Nanobody design against a RelE toxin

The target was the addiction module toxin RelE from the Parcubacteria group.

Target sequence: MEIIFLPVFKKEIDELPERIRKMAEKKLKIFLKDPFEKSLKTHKLKGNLNWMCFFWINRDYRIGFEIVNKKTVRLYYARIHDKMYKK

Starting nanobody, numbered sequentially along the chain: QVQLQESGGGLVQPGGSLRLSCAASGSLSILVTMGWYRQTPGNQRELVATIAINGITDYADSLKGRFTISRENAENTVYLQMNSLKPEDTAIYYCKYRELRPGFRLADYWGQGTQVTVSS

Here is the predicted structure of the unmutated complex.
């Protein structure tokens, strides 16, 4: 699986609290093996953003991503859940 | 720090088989992809096959059915089984590993290459 980190994703990862960033790294390993693994709680965003999915880092934080094809994923955001629909 | 060692290359007759292996030494975090590329003089390296951490494989279209990639996860080793070899398969074969390092950083590692020669 090829993985693409958008610039905004890299910025948001660097801005996360250290503890949350380390949790995100652990979750990304699970994600790379299976994006739909149950513990990730992967969901589509609603409405006009339904081309994007997210998975849980923990209760409050999400990673937003797009499945480009069977071999490629693109990571857009790493942010609190309430901000998933904001630019 | 990560060093890749290929083995299994050599001289083989047309129609023969070879099994290439590539092992990584050093400390590795998460191996996202392992793969094989090949190169002839004056040309760019071309994809042969890749295998991802989730087991998904990808092959160059012209090589499908003759070559098989596999991995040994416990030892970070990738293999390339090459069957029905043809003179046009003569090339230097390189292994490539893609690692996801801490801090969400991607790193690529290449082996030094192993010569495969199919005599005609």
């Amino acid at each position: 699986m090829e993985i693409i980190f958008l610039p905004v994703f890299k910025k948001e990862i660097d801005e996360l609290p250290e503890r949350i960033r380390k949790m995100a790294e652990k979750k990304l390993k699970i994600f790379l093996k299976d994006p739909f693994e149950k513990s990730l709680k992967t969901h589509k965003l609603k409405g006009n953003l339904n081309w994007m999915c997210f998975f849980w880092i923990n209760r409050d934080y999400r990673i937003g991503f797009e499945i480009v094809n069977k071999k490629t994923v693109r990571l857009y955001y790493a942010r609190i859940h309430d901000k998933m629909y904001k630019k | 720090q990560v060093q890749l060692q290929e083995s299994g290359g050599g001289l083989v007759q047309p129609g023969g088989s070879l099994r290439l292996s590539c092992a990584a030494s050093g400390s590795l975090s998460i191996l996202v992809t392992m793969g094989w590329y090949r190169q002839t003089p004056g040309n760019q390296r071309e994809l042969v096959a890749t295998i991802a951490i989730n087991g998904i494989t990808d092959y160059a279209d012209s090589l499908k059915g003759r070559f098989t990639i596999s991995r040994e996860n416990a030892e970070n080793t990738v293999y390339l089984q090459m069957n029905s070899l043809k003179p046009e398969d003569t090339a230097i074969y390189y292994c490539k590993y893609r690692e996801l390092r801490p801090g969400f950083r991607l790193a690529d590692y290449w082996g030094q290459g192993t010569q495969v020669t199919v005599s005609s």

All structures and binding outcomes described here came from computational prediction, not from measurement.

The first mutant, F104W in the binder's CDR3, was predicted to destabilize the complex greatly, and no reliable binding arrangement emerged. F104 had rested against a largely hydrophobic patch formed by target F5, F9, I13, A24, E25 and L28. Tryptophan is also aromatic, but its double ring may have been too large for this space.

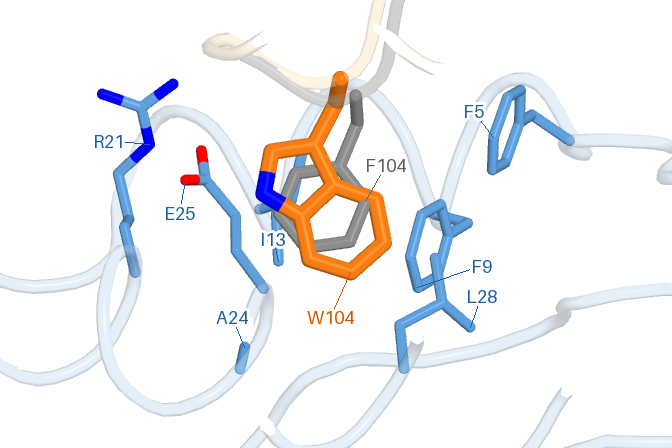
Binder F104W near target F5, F9, I13 and L28, with the old side chain gray, the new one orange and target residues blue. Here and below, any dashes link polar atoms that lie close in one sampled model; a bond that most other predictions lack is treated as absent in the text.

With G103I, one residue earlier in the loop, the modelled interaction got much weaker and the binder's position became uncertain. G103 had hydrogen bonded through its backbone to target E25. Glycine permits backbone angles that a branched residue resists, so isoleucine may have distorted the loop or crowded the target.

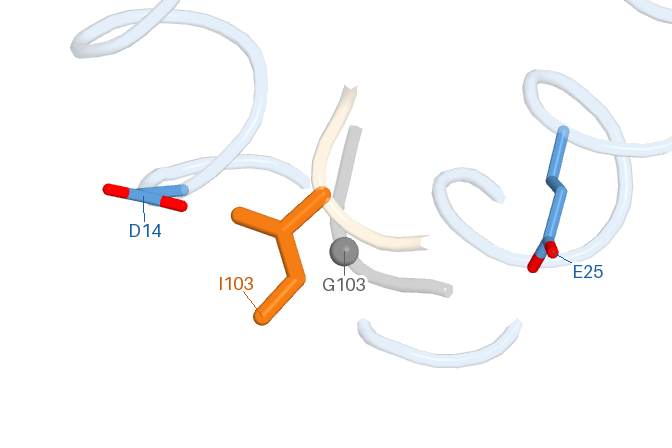
Binder G103I with target D14 and E25.

T33K in CDR1 was predicted to be strongly deleterious, leaving no dependable model of the complex. The threonine had only grazed target M1. A long, charged lysine perhaps found too little room beside the target's N-terminus, despite the acidic E2 nearby.

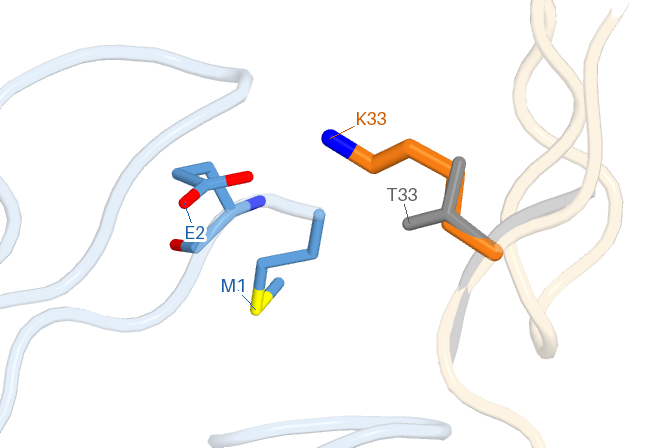
Binder T33K, overlaid on the earlier pose, with target M1 and E2.

The next mutant combined I30S, I53P and L106V, and was predicted to impair binding severely, with no settled pose. Binder I30 had contacted target K29, I53 had lain against target L32 and K33, and L106 against target F5. All three changes shortened hydrophobic side chains, and proline also constrains the backbone, but their effects could not be separated.

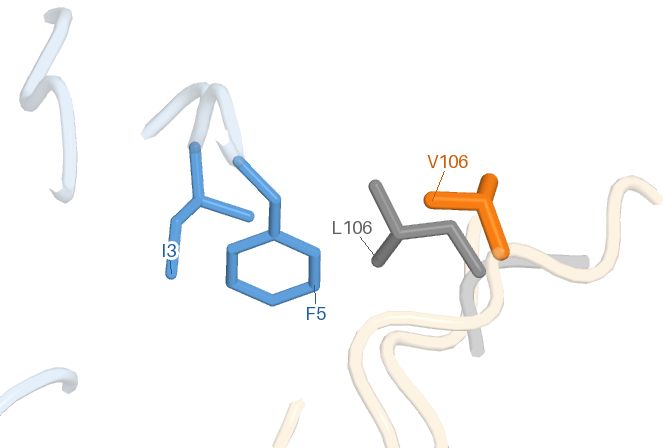
Binder L106V, overlaid on the earlier pose, with target I3 and F5.

Together, I30E, N54Y and F104Y made the modelled interaction far weaker, and the binder could not be placed reliably. Glutamate might have paired with target K29, but any such benefit was evidently insufficient. Tyrosine added bulk at binder position 54, beside target K33, and a hydroxyl at 104, in the hydrophobic patch. Any of the three could have been responsible.

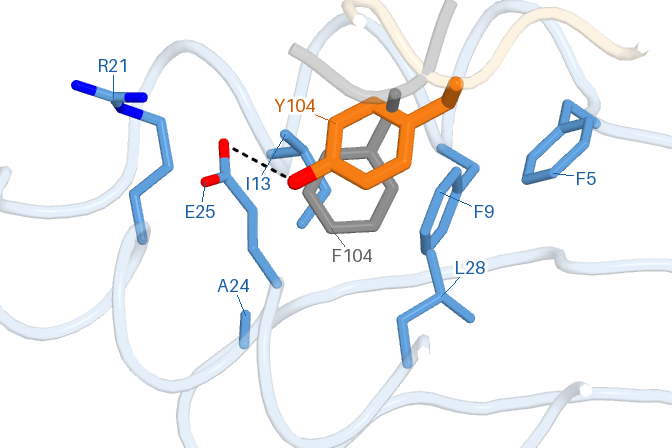
Binder F104Y with target F5, F9, I13, E25 and L28.

A large destabilization was predicted for N54I, D58W and G103K, again without a trustworthy pose. This mutant removed the polar amide near target K33, the acid that had formed a salt bridge with target K71, and the glycine beside target E25. A lysine there offered a complementary charge, but that did not rescue the combination.

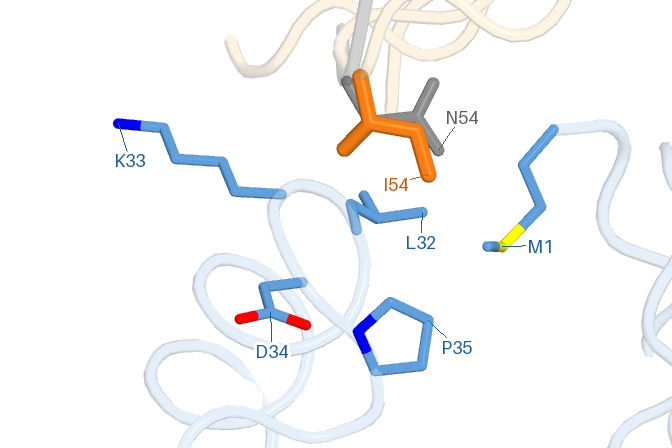
Binder N54I with target M1, L32 and K33.

F104N was predicted to impair binding greatly, and the complex was left poorly defined. Asparagine is small and polar, and probably could not replace the nonpolar surface that phenylalanine had presented to target F5, F9, I13 and L28.

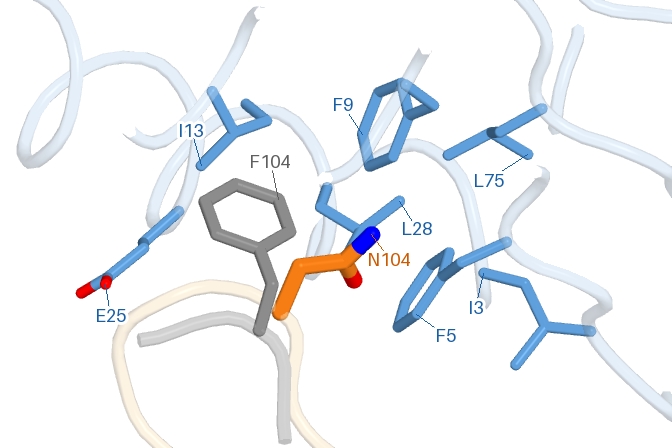
Binder F104N, overlaid on the earlier pose, with target F5, F9, I13 and L28.

At the same position, F104L was predicted to be about neutral. Leucine kept the contacts with target I13, A24, E25 and L28 but lost F5 and F9, while binder V32 gained contact with target L32. This suggested that the patch needed a hydrophobic side chain of moderate size, though not necessarily a ring. The starting sequence remained the best design so far.

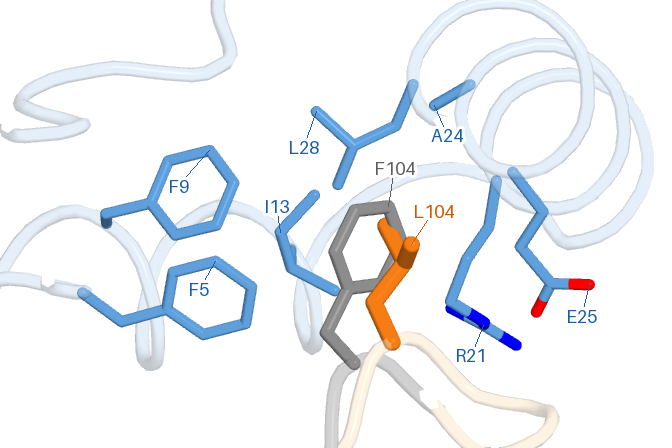
Binder F104L with target F5, F9, I13, A24, E25 and L28.

The modelled interaction became much weaker with I53W in CDR2, for which no convincing arrangement was found. Isoleucine had fitted against target L32 and K33, whose long carbon chain can also serve as a hydrophobic surface. The broad indole ring probably overfilled that site.

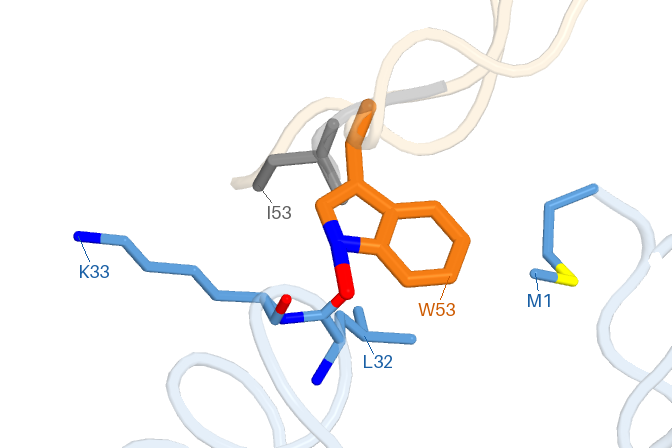
Binder I53W with target M1, L32 and K33.

V32A, L100E and G103F were jointly predicted to be highly deleterious and gave no clear pose. Binder V32 had only brushed target M1 and L32, whereas L100 had sat against target F5 and L28, an unfavorable setting for a charge. That charge and the replacement of the loop glycine were both plausible causes.

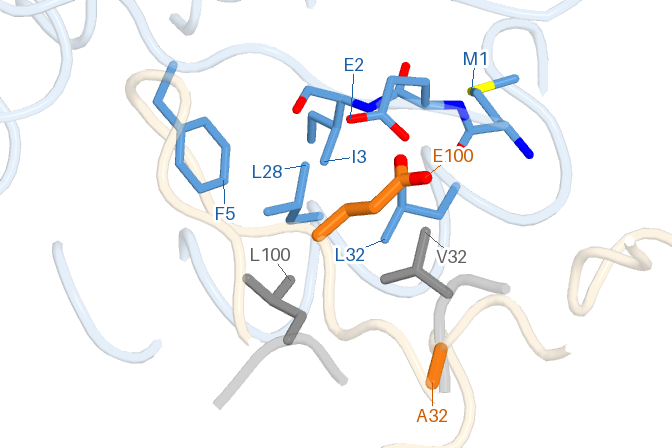
Binder L100E and V32A, overlaid on the earlier pose, with target M1, F5, L28 and L32.

L31M in CDR1 was predicted to stabilize the complex greatly, and this mutant became the best design so far. Neither leucine nor methionine made a persistent target contact, although binder I53 now reached target M1. The contacts did not explain so large a gain; methionine may have acted indirectly, through the shape of the loop.

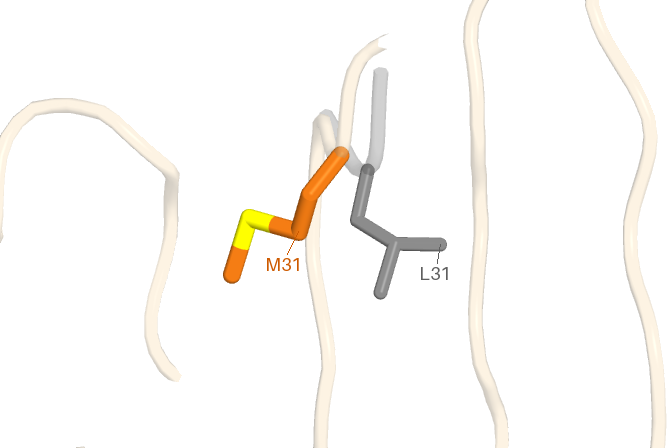
Binder L31M, with no target residue close enough to be drawn.

Adding N54S, I56T and L100F to the L31M design was predicted to impair binding sharply. F100 kept target F5 and L28 and added K29 and L32. However, the smaller S54 only skimmed target M1 and K33, and T56 loosened the contact with target K70. Binder V32 also lost its contacts with target M1 and I3, and T33 its hydrogen bond to the M1 backbone. Extra contact at one site apparently did not offset a looser hold around the target's N-terminus.

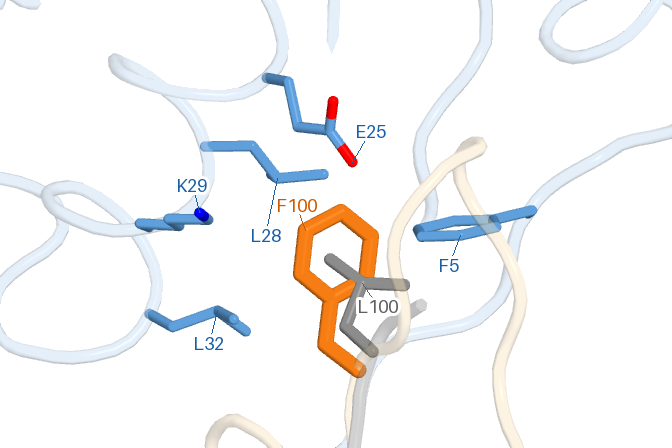
Binder L100F with target F5, L28, K29 and L32.

T33S left the modelled interaction essentially unchanged and was not kept. In the best design so far, threonine had hydrogen bonded to the backbone of target M1, whereas serine made only marginal contact with that residue. This particular bond therefore seemed dispensable.

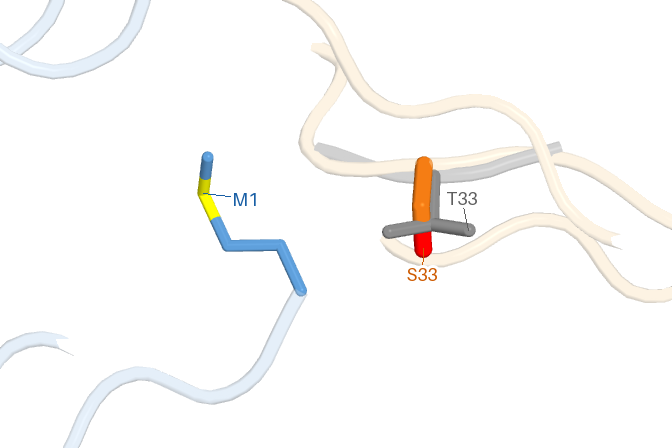
Binder T33S with target M1.

The modelled interaction got stronger with I30F, which joined L31M in the best design so far. Isoleucine had reached only target K29, while phenylalanine spanned K29, L32 and K33 on the same helix. The ring probably covered the leucine and the carbon chains of both lysines well enough to outweigh the loss of contact between binder I53 and target M1.

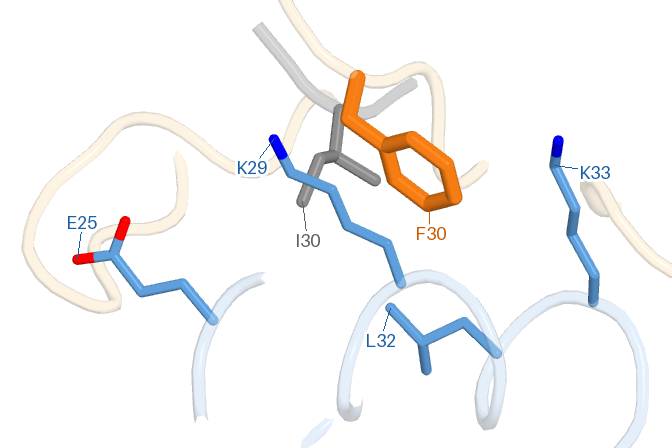
Binder I30F with target K29, L32 and K33.

The combination of T33S, E99D and F104V was predicted to be beneficial, and all three changes were carried forward. Binder S33 hydrogen bonded to target E2 in place of the M1 backbone, and position 99 had no lasting target contact before or after. V104 retained target F5, F9, I13 and E25 but gave up A24 and L28.

Elsewhere, binder R105 gained a salt bridge with target D14, N54 a hydrogen bond to the M1 backbone, and I56 a contact with K71. Binder V32 lost target M1 and I3, and R98 lost its hydrogen bond to the M1 backbone. The smaller valine may have let the loop settle differently, but no single change could be credited; T33S alone had been predicted neutral in an earlier background.

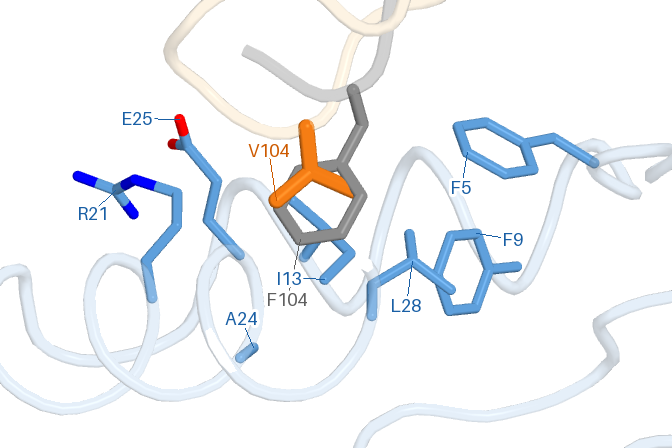
Binder F104V with target F5, F9, I13, A24, E25 and L28.

N54F was predicted to destabilize this complex greatly and was not kept. Asparagine had contacted target M1 and K33 and hydrogen bonded to the M1 backbone, whereas phenylalanine retained only K33. Its side chain cannot form that bond, so the site seemed to suit a compact amide better than a ring.

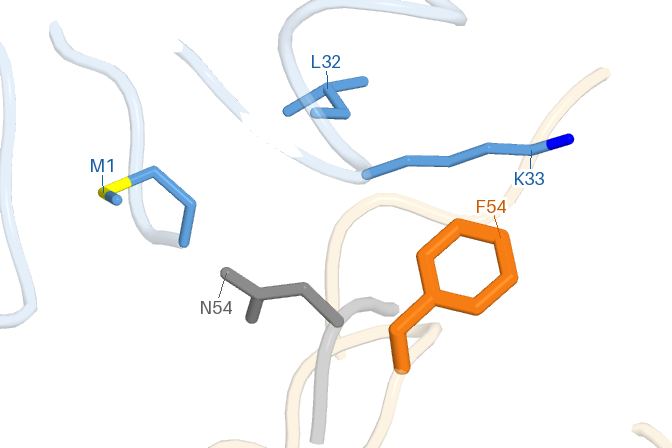
Binder N54F with target M1, L32 and K33.

The best design overall carried I30F, L31M, T33S, E99D and F104V. Its interface was modelled with confidence, and it was predicted to bind far more strongly than the starting nanobody.

Final sequence: QVQLQESGGGLVQPGGSLRLSCAASGSLSFMVSMGWYRQTPGNQRELVATIAINGITDYADSLKGRFTISRENAENTVYLQMNSLKPEDTAIYYCKYRDLRPGVRLADYWGQGTQVTVSS

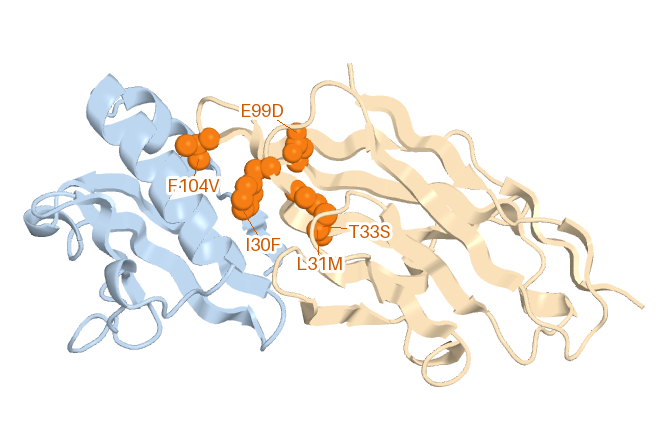
The final complex, with the target pale blue, the binder pale orange and the changed side chains as orange spheres.

For this target, the predictions favored a hydrophobic CDR3 surface, with binder V104, L100 and L106 together covering target I3, F5, F9, I13 and L28. Position 104 accommodated phenylalanine, leucine or valine, and glycine was preferred at 103, beside target E25. The target's L32 and flanking lysines suited phenylalanine at binder position 30 and isoleucine at 53, with methionine at 31 apparently helping indirectly.

Around these patches, the favored design placed a small hydroxyl residue at 33 and asparagine at 54 near the target's N-terminus. It also paired binder R98, D58 and R105 with target E2, K71 and D14, respectively, though these salt bridges were not tested individually. The predictions argued against tryptophan at 53 or 104, asparagine at 104, lysine at 33, phenylalanine at 54 and bulky replacements for G103.